Edits to a minibinder against dTDP-4-dehydrorhamnose 3,5-epimerase

The target was dTDP-4-dehydrorhamnose 3,5-epimerase from Chromadorea.

Target sequence: MSVPTPGKRFQLEKEVVAAIPDLLVIKPKVFPDERGFFSESYNKTEWAEKIGYIEDLQQDNHSFSHYGVLRGLHTQPHMGKLVTVVSGEIFDVAVDIRKDSPTYGKWHGVILNGDNKHAFWIPAGFLHGFQVLSKEGAHVTYKCSAVYDPKTEFGINPFDEDINVDWPIKDKASVIVSERDTQHASFKSL

Starting binder sequence: DLIAELQRIHRKLRRLYVRILEKYGYEDPEARRALSSIKAAAREVVRALAEAWREKAERGGGSSR

Predicted structure:
Amino acid sequence: MSVPTPGKRFQLEKEVVAAIPDLLVIKPKVFPDERGFFSESYNKTEWAEKIGYIEDLQQDNHSFSHYGVLRGLHTQPHMGKLVTVVSGEIFDVAVDIRKDSPTYGKWHGVILNGDNKHAFWIPAGFLHGFQVLSKEGAHVTYKCSAVYDPKTEFGINPFDEDINVDWPIKDKASVIVSERDTQHASFKSL
Amino acid sequence: DLIAELQRIHRKLRRLYVRILEKYGYEDPEARRALSSIKAAAREVVRALAEAWREKAERGGGSSR
Repeated sequence: MSVPTPGKRFQLEKEVVAAIPDLLVIKPKVFPDERGFFSESYNKTEWAEKIGYIEDLQQDNHSFSHYGVLRGLHTQPHMGKLVTVVSGEIFDVAVDIRKDSPTYGKWHGVILNGDNKHAFWIPAGFLHGFQVLSKEGAHVTYKCSAVYDPKTEFGINPFDEDINVDWPIKDKASVIVSERDTQHASFKSL
Repeated sequence: DLIAELQRIHRKLRRLYVRILEKYGYEDPEARRALSSIKAAAREVVRALAEAWREKAERGGGSSR
């Protein structure tokens, strides 16, 4: 499959998460050929039409994390995130903590990797975390709707029993989580 | 509480945005103007949420960085 003819509009597929409809999985078109592939990883105009509402994106971040690293659950309550993986594979998780929400306390996880190129749109008011599943580690990129403000950041223990995220890597010897993340508050304290 | 009320309003604005977009389409000029206004209002609610959360964190003993 070759790169589309100039001037042609790329097709963008989205999947609404039925259990938590404010969450979206975005599936860009990928055009492979014998040299590799081409894909639009973000298109402001098309994504506004397909997603229906996305806040203006202000800051792009890139991280690398080793196999078994678990980060989260974190939030800045005013910040939405568009999460993608360039290389590797993660289990990416969002938890709804908007108190009047019909999906308050519910979580959803998706597999993001360099092959599927899926993006996970996590609106403001959600906690975010992920676990790295690939042995080579994972390069994660995310576009944020606000510039980082440490005064607004807080976290919830990623192993909180009321949220009860089903993290894929269970072996305690393989799980790498910071002391800070495990010492965060409980969901019930919200 | 104020944070919960602001979150509720933000969620309603987002749902209204999606409903108008789905019903009228982005190419409808009147709908596009309404969508622009709804997005601007949602941005102001997000700004208020950030401020309200900062004030709550400071009163509650604040986090250390």

All structures and binding effects described here were computed, and none was measured.

1. With Y17F and K39E, the binder was predicted to associate less readily than the starting design, which remained the current lead. Y17 had packed against target G52 and Y53, while K39 had hydrogen-bonded to the backbone of target I54 and formed a salt bridge with target D56. The variant could not be placed reliably. Glutamate might repel that aspartate, although the edits' effects were inseparable.

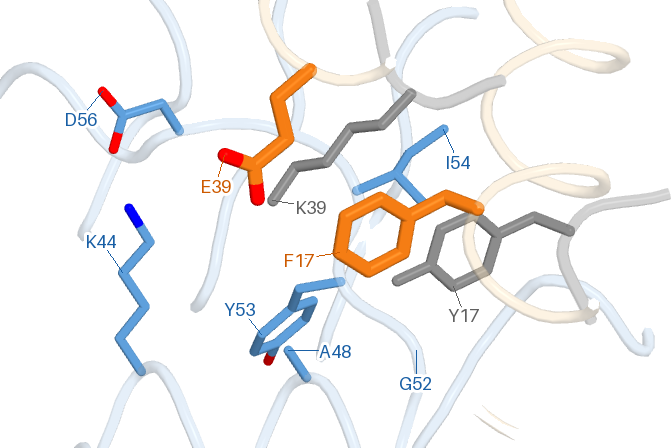
K39E and Y17F near target G52, Y53, I54 and D56, with old side chains gray, new ones orange and target residues blue. Each close-up shows one of several predicted models, with close polar atoms joined by dashes; the text goes by what most predictions agree on, which may be fewer bonds.

2. Y17W with L21Y was predicted to reduce affinity and was discarded. L21 had only grazed target A48, E49 and G52, beside the patch covered by Y17. No dependable bound structure emerged, perhaps because enlarging both neighbours crowded this surface.

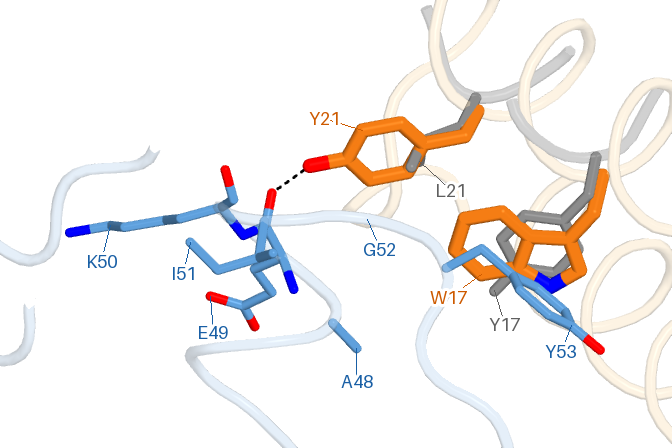
L21Y and Y17W beside target A48 to Y53.

3. Under R14D and A42I, the modelled interaction suffered, and neither edit was kept. R14 had formed a salt bridge with target D22 and lain against target Y53 and P123; A42 had scarcely reached target Y53. The variant's position was uncertain, but an aspartate facing target D22 could have been repelled.

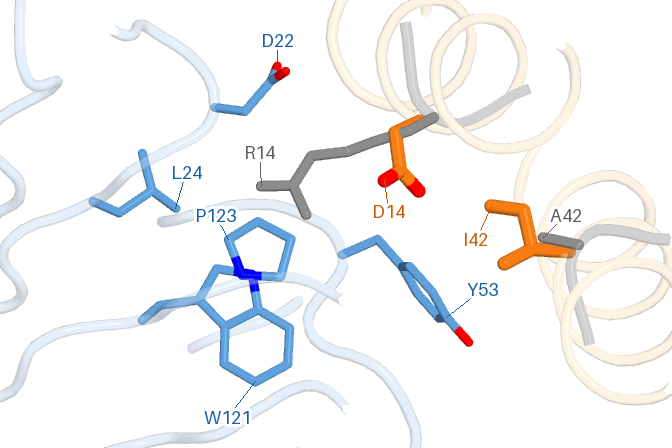
R14D and A42I with target D22, Y53 and P123.

4. E5A and Y26F produced little change in predicted binding, so the current lead stood. Binder position 5 made no lasting contact in either form. In the binder's loop, F26 rested against target E49 as tyrosine had, suggesting that the hydroxyl was dispensable.

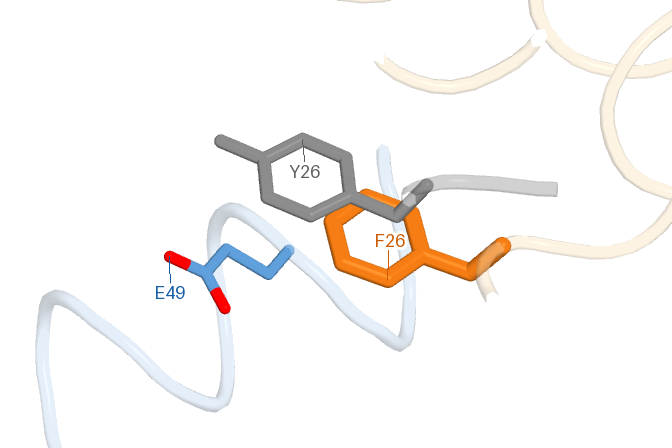
Y26F beside target E49.

5. Computationally, the binder carrying Y17M and R65H bound less favorably than the current lead and was set aside. It had no well-defined placement. Because the terminal R65 had made no steady contact, the likelier cause was the loss of the flat ring covering target G52 and Y53.

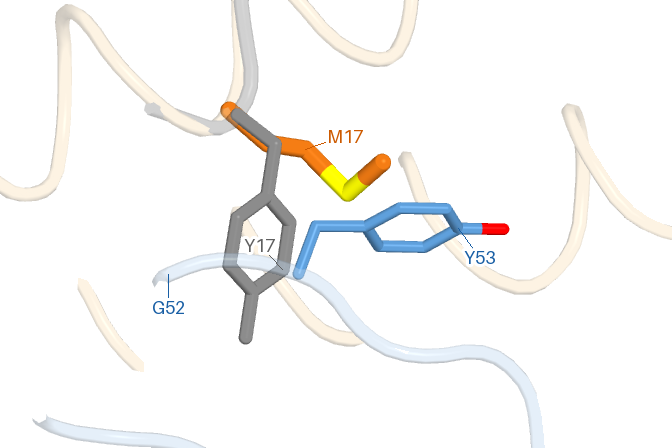
Y17M laid onto the earlier design's pose, near target G52 and Y53.

6. With Y17W and K39V, binding was expected to deteriorate, and both edits were dropped. The complex was too uncertain to show new contacts. Valine could not supply the lysine's bonds to target I54 and D56, and tryptophan may have fitted poorly over target G52 and Y53.

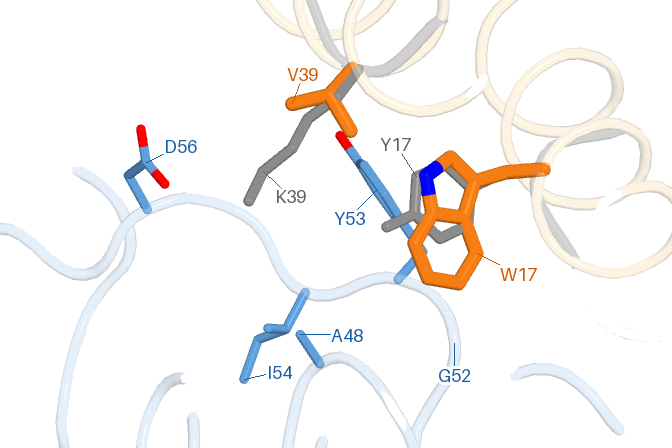
Y17W and K39V laid onto the earlier design's pose, near target G52, Y53, I54 and D56.

7. The R14S and A57Q variant was predicted to associate far more readily and became the current lead. S14 gave up the arginine's contacts and merely brushed target I54, but binder R15 took over the salt bridge with target D22. Whereas A57 had grazed target K151, the longer, polar Q57 hydrogen-bonded to the backbone of target E153. Binder L21 and A42 also settled against target E49 and I54, respectively. A smaller residue at 14 may have let the helices seat better, although neither edit was tested alone.

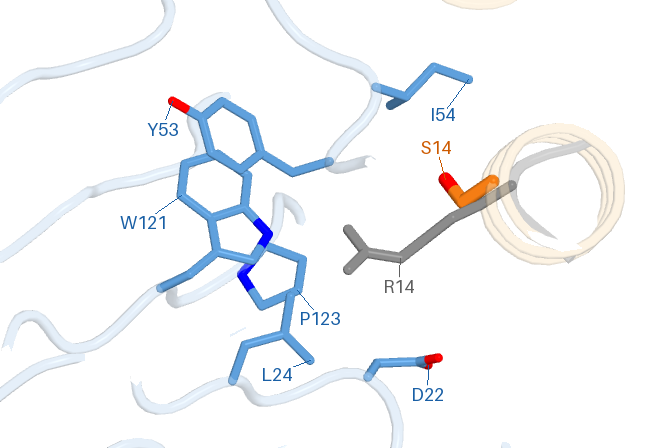
R14S among target D22, Y53, I54 and P123.

8. L13I with L49S sharply reduced predicted affinity and was not retained. L13 had lightly touched target I54, and L49 had packed against target P77 and H78. No reliable complex was obtained. Serine would remove that nonpolar cover, and the branched isoleucine might have disturbed the first helix.

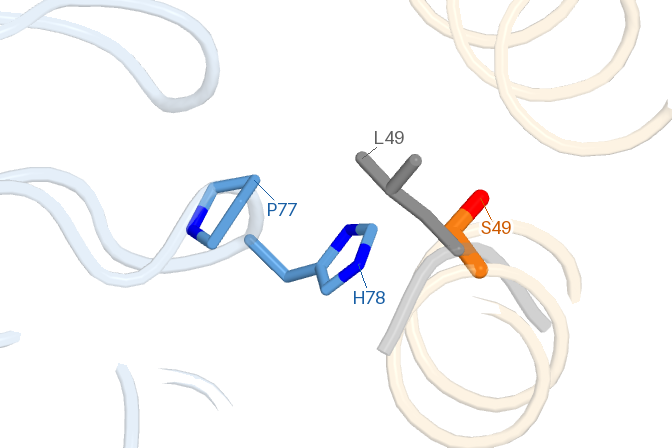
L49S beside target P77 and H78.

9. The computed interaction suffered with L13H and E22D, leaving the current lead in place. H13 grazed target I54 much as leucine had, while the shorter binder D22 lost a faint contact with target K14. Binder V18 gained packing on target G52, but binder L49 lost it on target P77. These shifts gave no clear explanation.

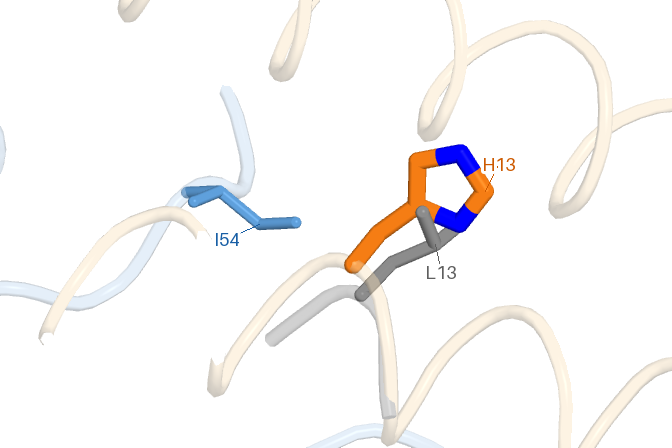
L13H near target I54.

10. Q7R and L13Y brought a large decrease in predicted binding and were discarded. Q7 had packed against target R98, so arginine would have set like charges together. Tyrosine also added bulk where L13 had just reached target I54. Without a trustworthy placement, either explanation remained possible.

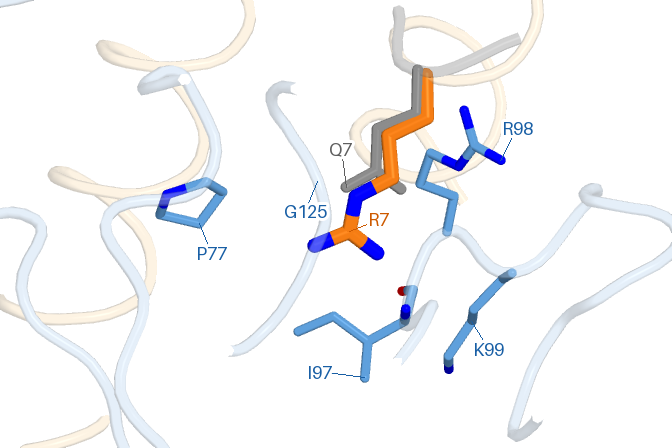
Q7R laid onto the earlier design's pose, near target I97, R98 and K99.

11. Computationally, the binder carrying V18D and V46I bound more favorably, and it became the current lead. V18 had skimmed target G52, whereas D18 hydrogen-bonded to the backbone of target Y53. The extra carbon of I46 turned a marginal contact with target H78 into packing. Binder H10 moved its hydrogen bond from target E55 to Y53, and binder S14 packed against that same tyrosine, while binder Y17 and A42 left target I54. Either edit could have contributed.

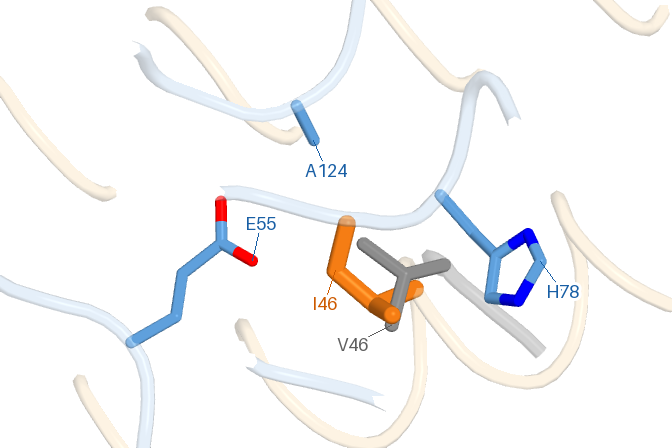
V46I with target E55, H78 and A124.

12. For K12E with L21I, binding was expected to deteriorate, and the pair was dropped. Binder position 12 stayed clear of the target. L21 had packed on target E49, but I21 only skirted target A48, E49 and G52, suggesting that branching near the backbone cost useful reach.

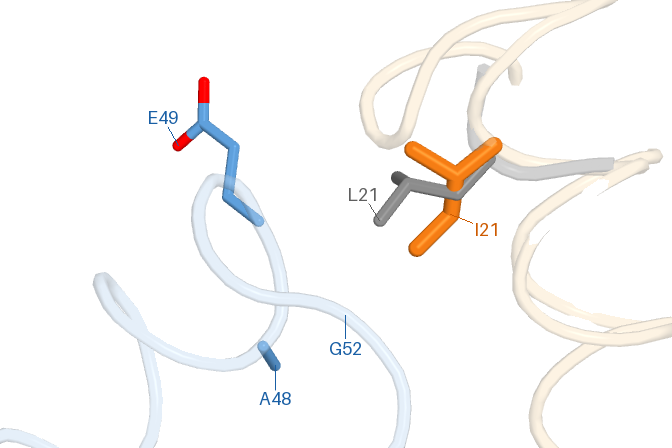
L21I near target A48, E49 and G52.

13. The S14V and L21F variant was predicted to associate more readily and replaced the current lead. V14 kept serine's packing on target Y53 with a more hydrophobic surface. F21 extended leucine's contact across target E49, K50, I51 and G52, a helix end that plausibly suited a broad ring. Binder E22 gained a salt bridge with target K14, and binder R11 a hydrogen bond to the backbone of target D100. Binder H10 and D18 lost their hydrogen bonds to target Y53, against which binder K39 now packed.

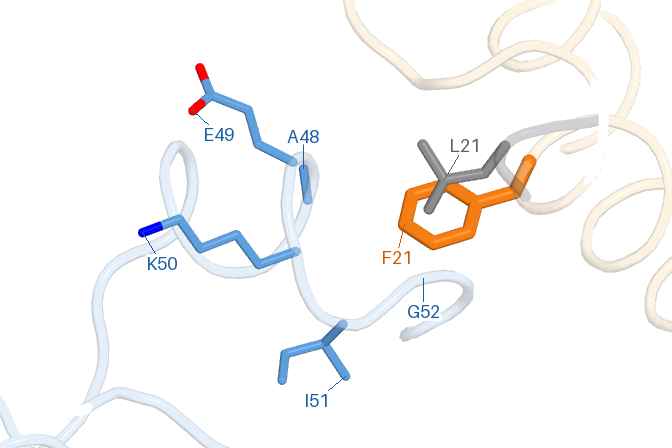
L21F beside target A48 to G52.

14. D18V with E22Q greatly reduced predicted affinity, and neither was kept. Neutral Q22 lost the salt bridge with target K14, while binder position 18 only brushed target Y53 in either form. Binder A42 also slipped off that tyrosine. The lost charge pair was the most evident cause, though it was not isolated.

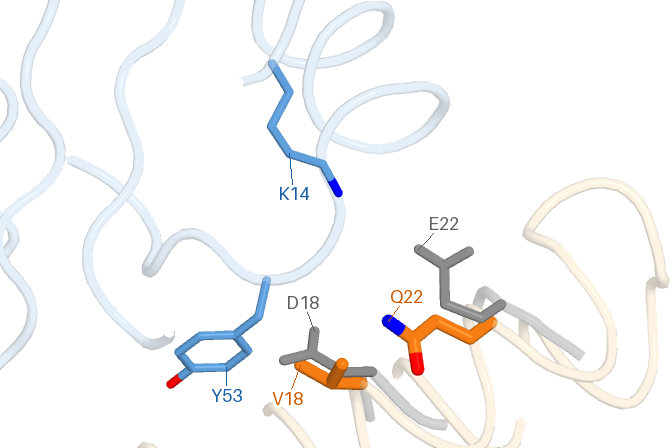
E22Q and D18V with target K14 and Y53.

15. With Y26K and W53Y, the modelled interaction suffered, so the current lead was retained. K26 still met target E49 but no longer A48. Binder W53 had spanned target P77, T152 and F154 and hydrogen-bonded to the T152 backbone. The smaller tyrosine kept only the proline contact, suggesting that this site needed the full indole.

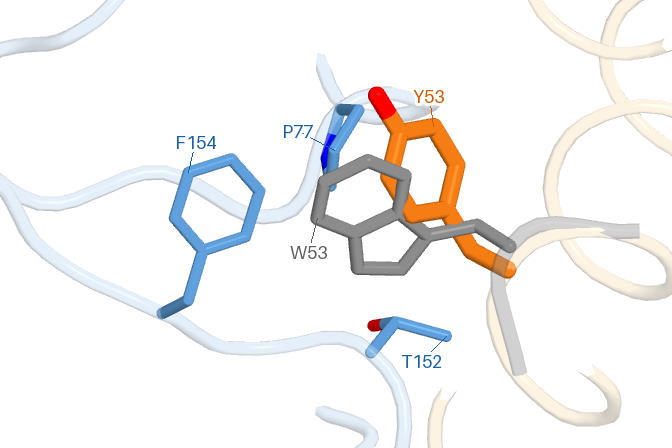
W53Y with target P77, T152 and F154.

16. R15E and E27D left predicted binding essentially unchanged and were not adopted. Neither position touched the target steadily before or after, R15 having already lost its salt bridge with target D22. Binder R8 gained packing on target D100, without evident benefit.

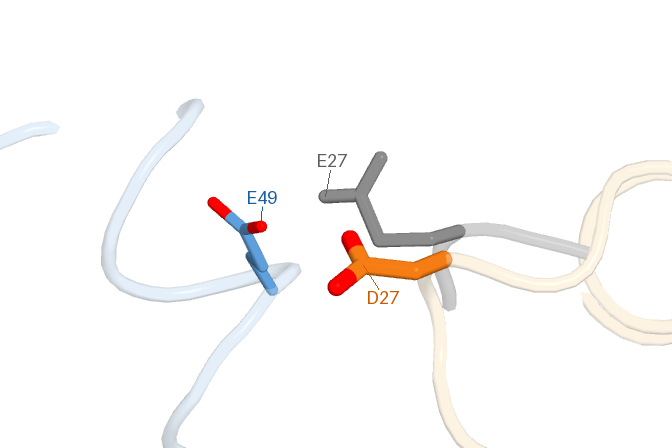
E27D with target E49.

17. Computationally, the binder carrying Y17H and L49M bound much less favorably and was set aside. H17 still lay on target G52 and Y53, though with a smaller, more polar ring. M49 grazed target H78 but lost leucine's slight touch on P77. Binder I46 gained packing on target E55, and binder R11 lost it on target P102. These modest changes did not explain so large a decline.

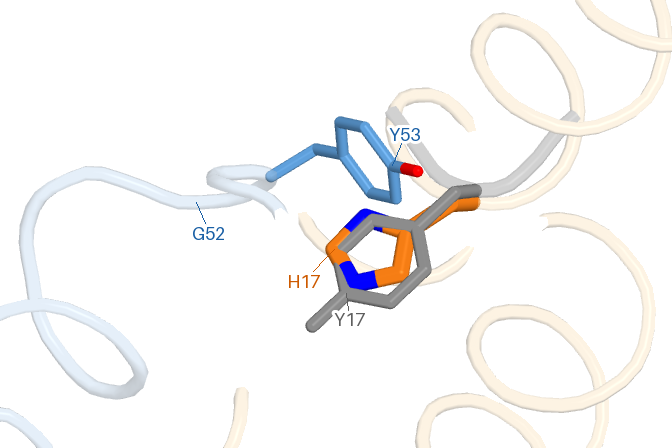
Y17H beside target G52 and Y53.

18. For Y26M with K39E, binding was expected to deteriorate severely, and the current lead stood. The variant could not be positioned with confidence. Methionine removed the ring resting on target A48 and E49, and glutamate again placed a negative charge where lysine had paired with target D56.

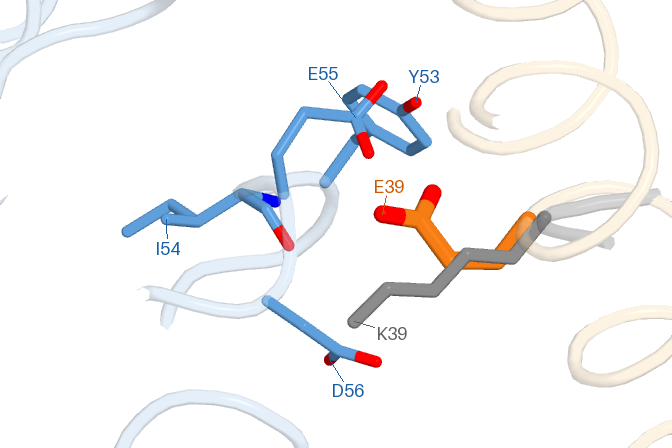
K39E laid onto the earlier design's pose, near target Y53, I54, E55 and D56.

The best design overall came from step 13 and differed from the start by R14V, V18D, L21F, V46I and A57Q. Its interface was modelled with confidence, and its predicted binding was far better than the starting design's.

Final binder sequence: DLIAELQRIHRKLVRLYDRIFEKYGYEDPEARRALSSIKAAAREVIRALAEAWREKQERGGGSSR

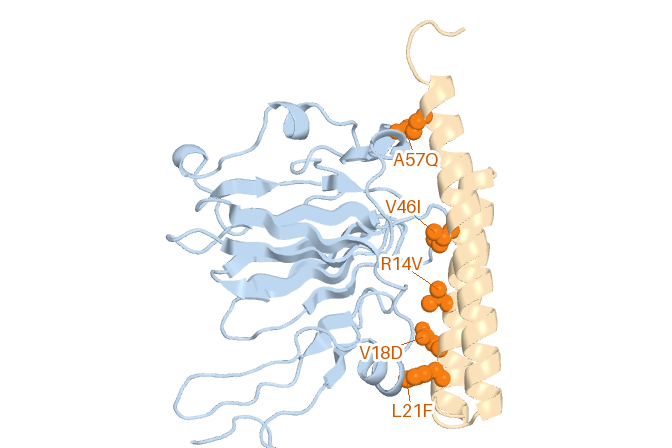
The final complex, with the target pale blue, the binder pale orange and side chains differing from the start as orange spheres.

Because edits came in pairs, preferences at single positions remained inferences. On the binder's first helix and loop, the predictions favored nonpolar cover for target A48 to Y53: a small, uncharged residue at 14, tyrosine at 17, phenylalanine at 21 and an aromatic ring at 26. On the second helix, they favored isoleucine at 46 against target H78, tryptophan at 53 across target P77, T152 and F154, and glutamine at 57 reaching the backbone of target E153.

Around these patches, the modelled interface relied on complementary charges. Binder K39 and R43 paired with target D56, binder E22 with target K14, binder R8 with target D100, and binder R54 with target D149, while binder R11 held the backbone of target D100.

The predictions argued against acids at binder positions 14 and 39, arginine at 7 beside target R98, neutralizing both D18 and E22, and shrinking W53. Every variant replacing binder L13, Y17, K39 or L49 was also predicted to bind worse, which favored leaving them intact, even the leucines that made little direct contact.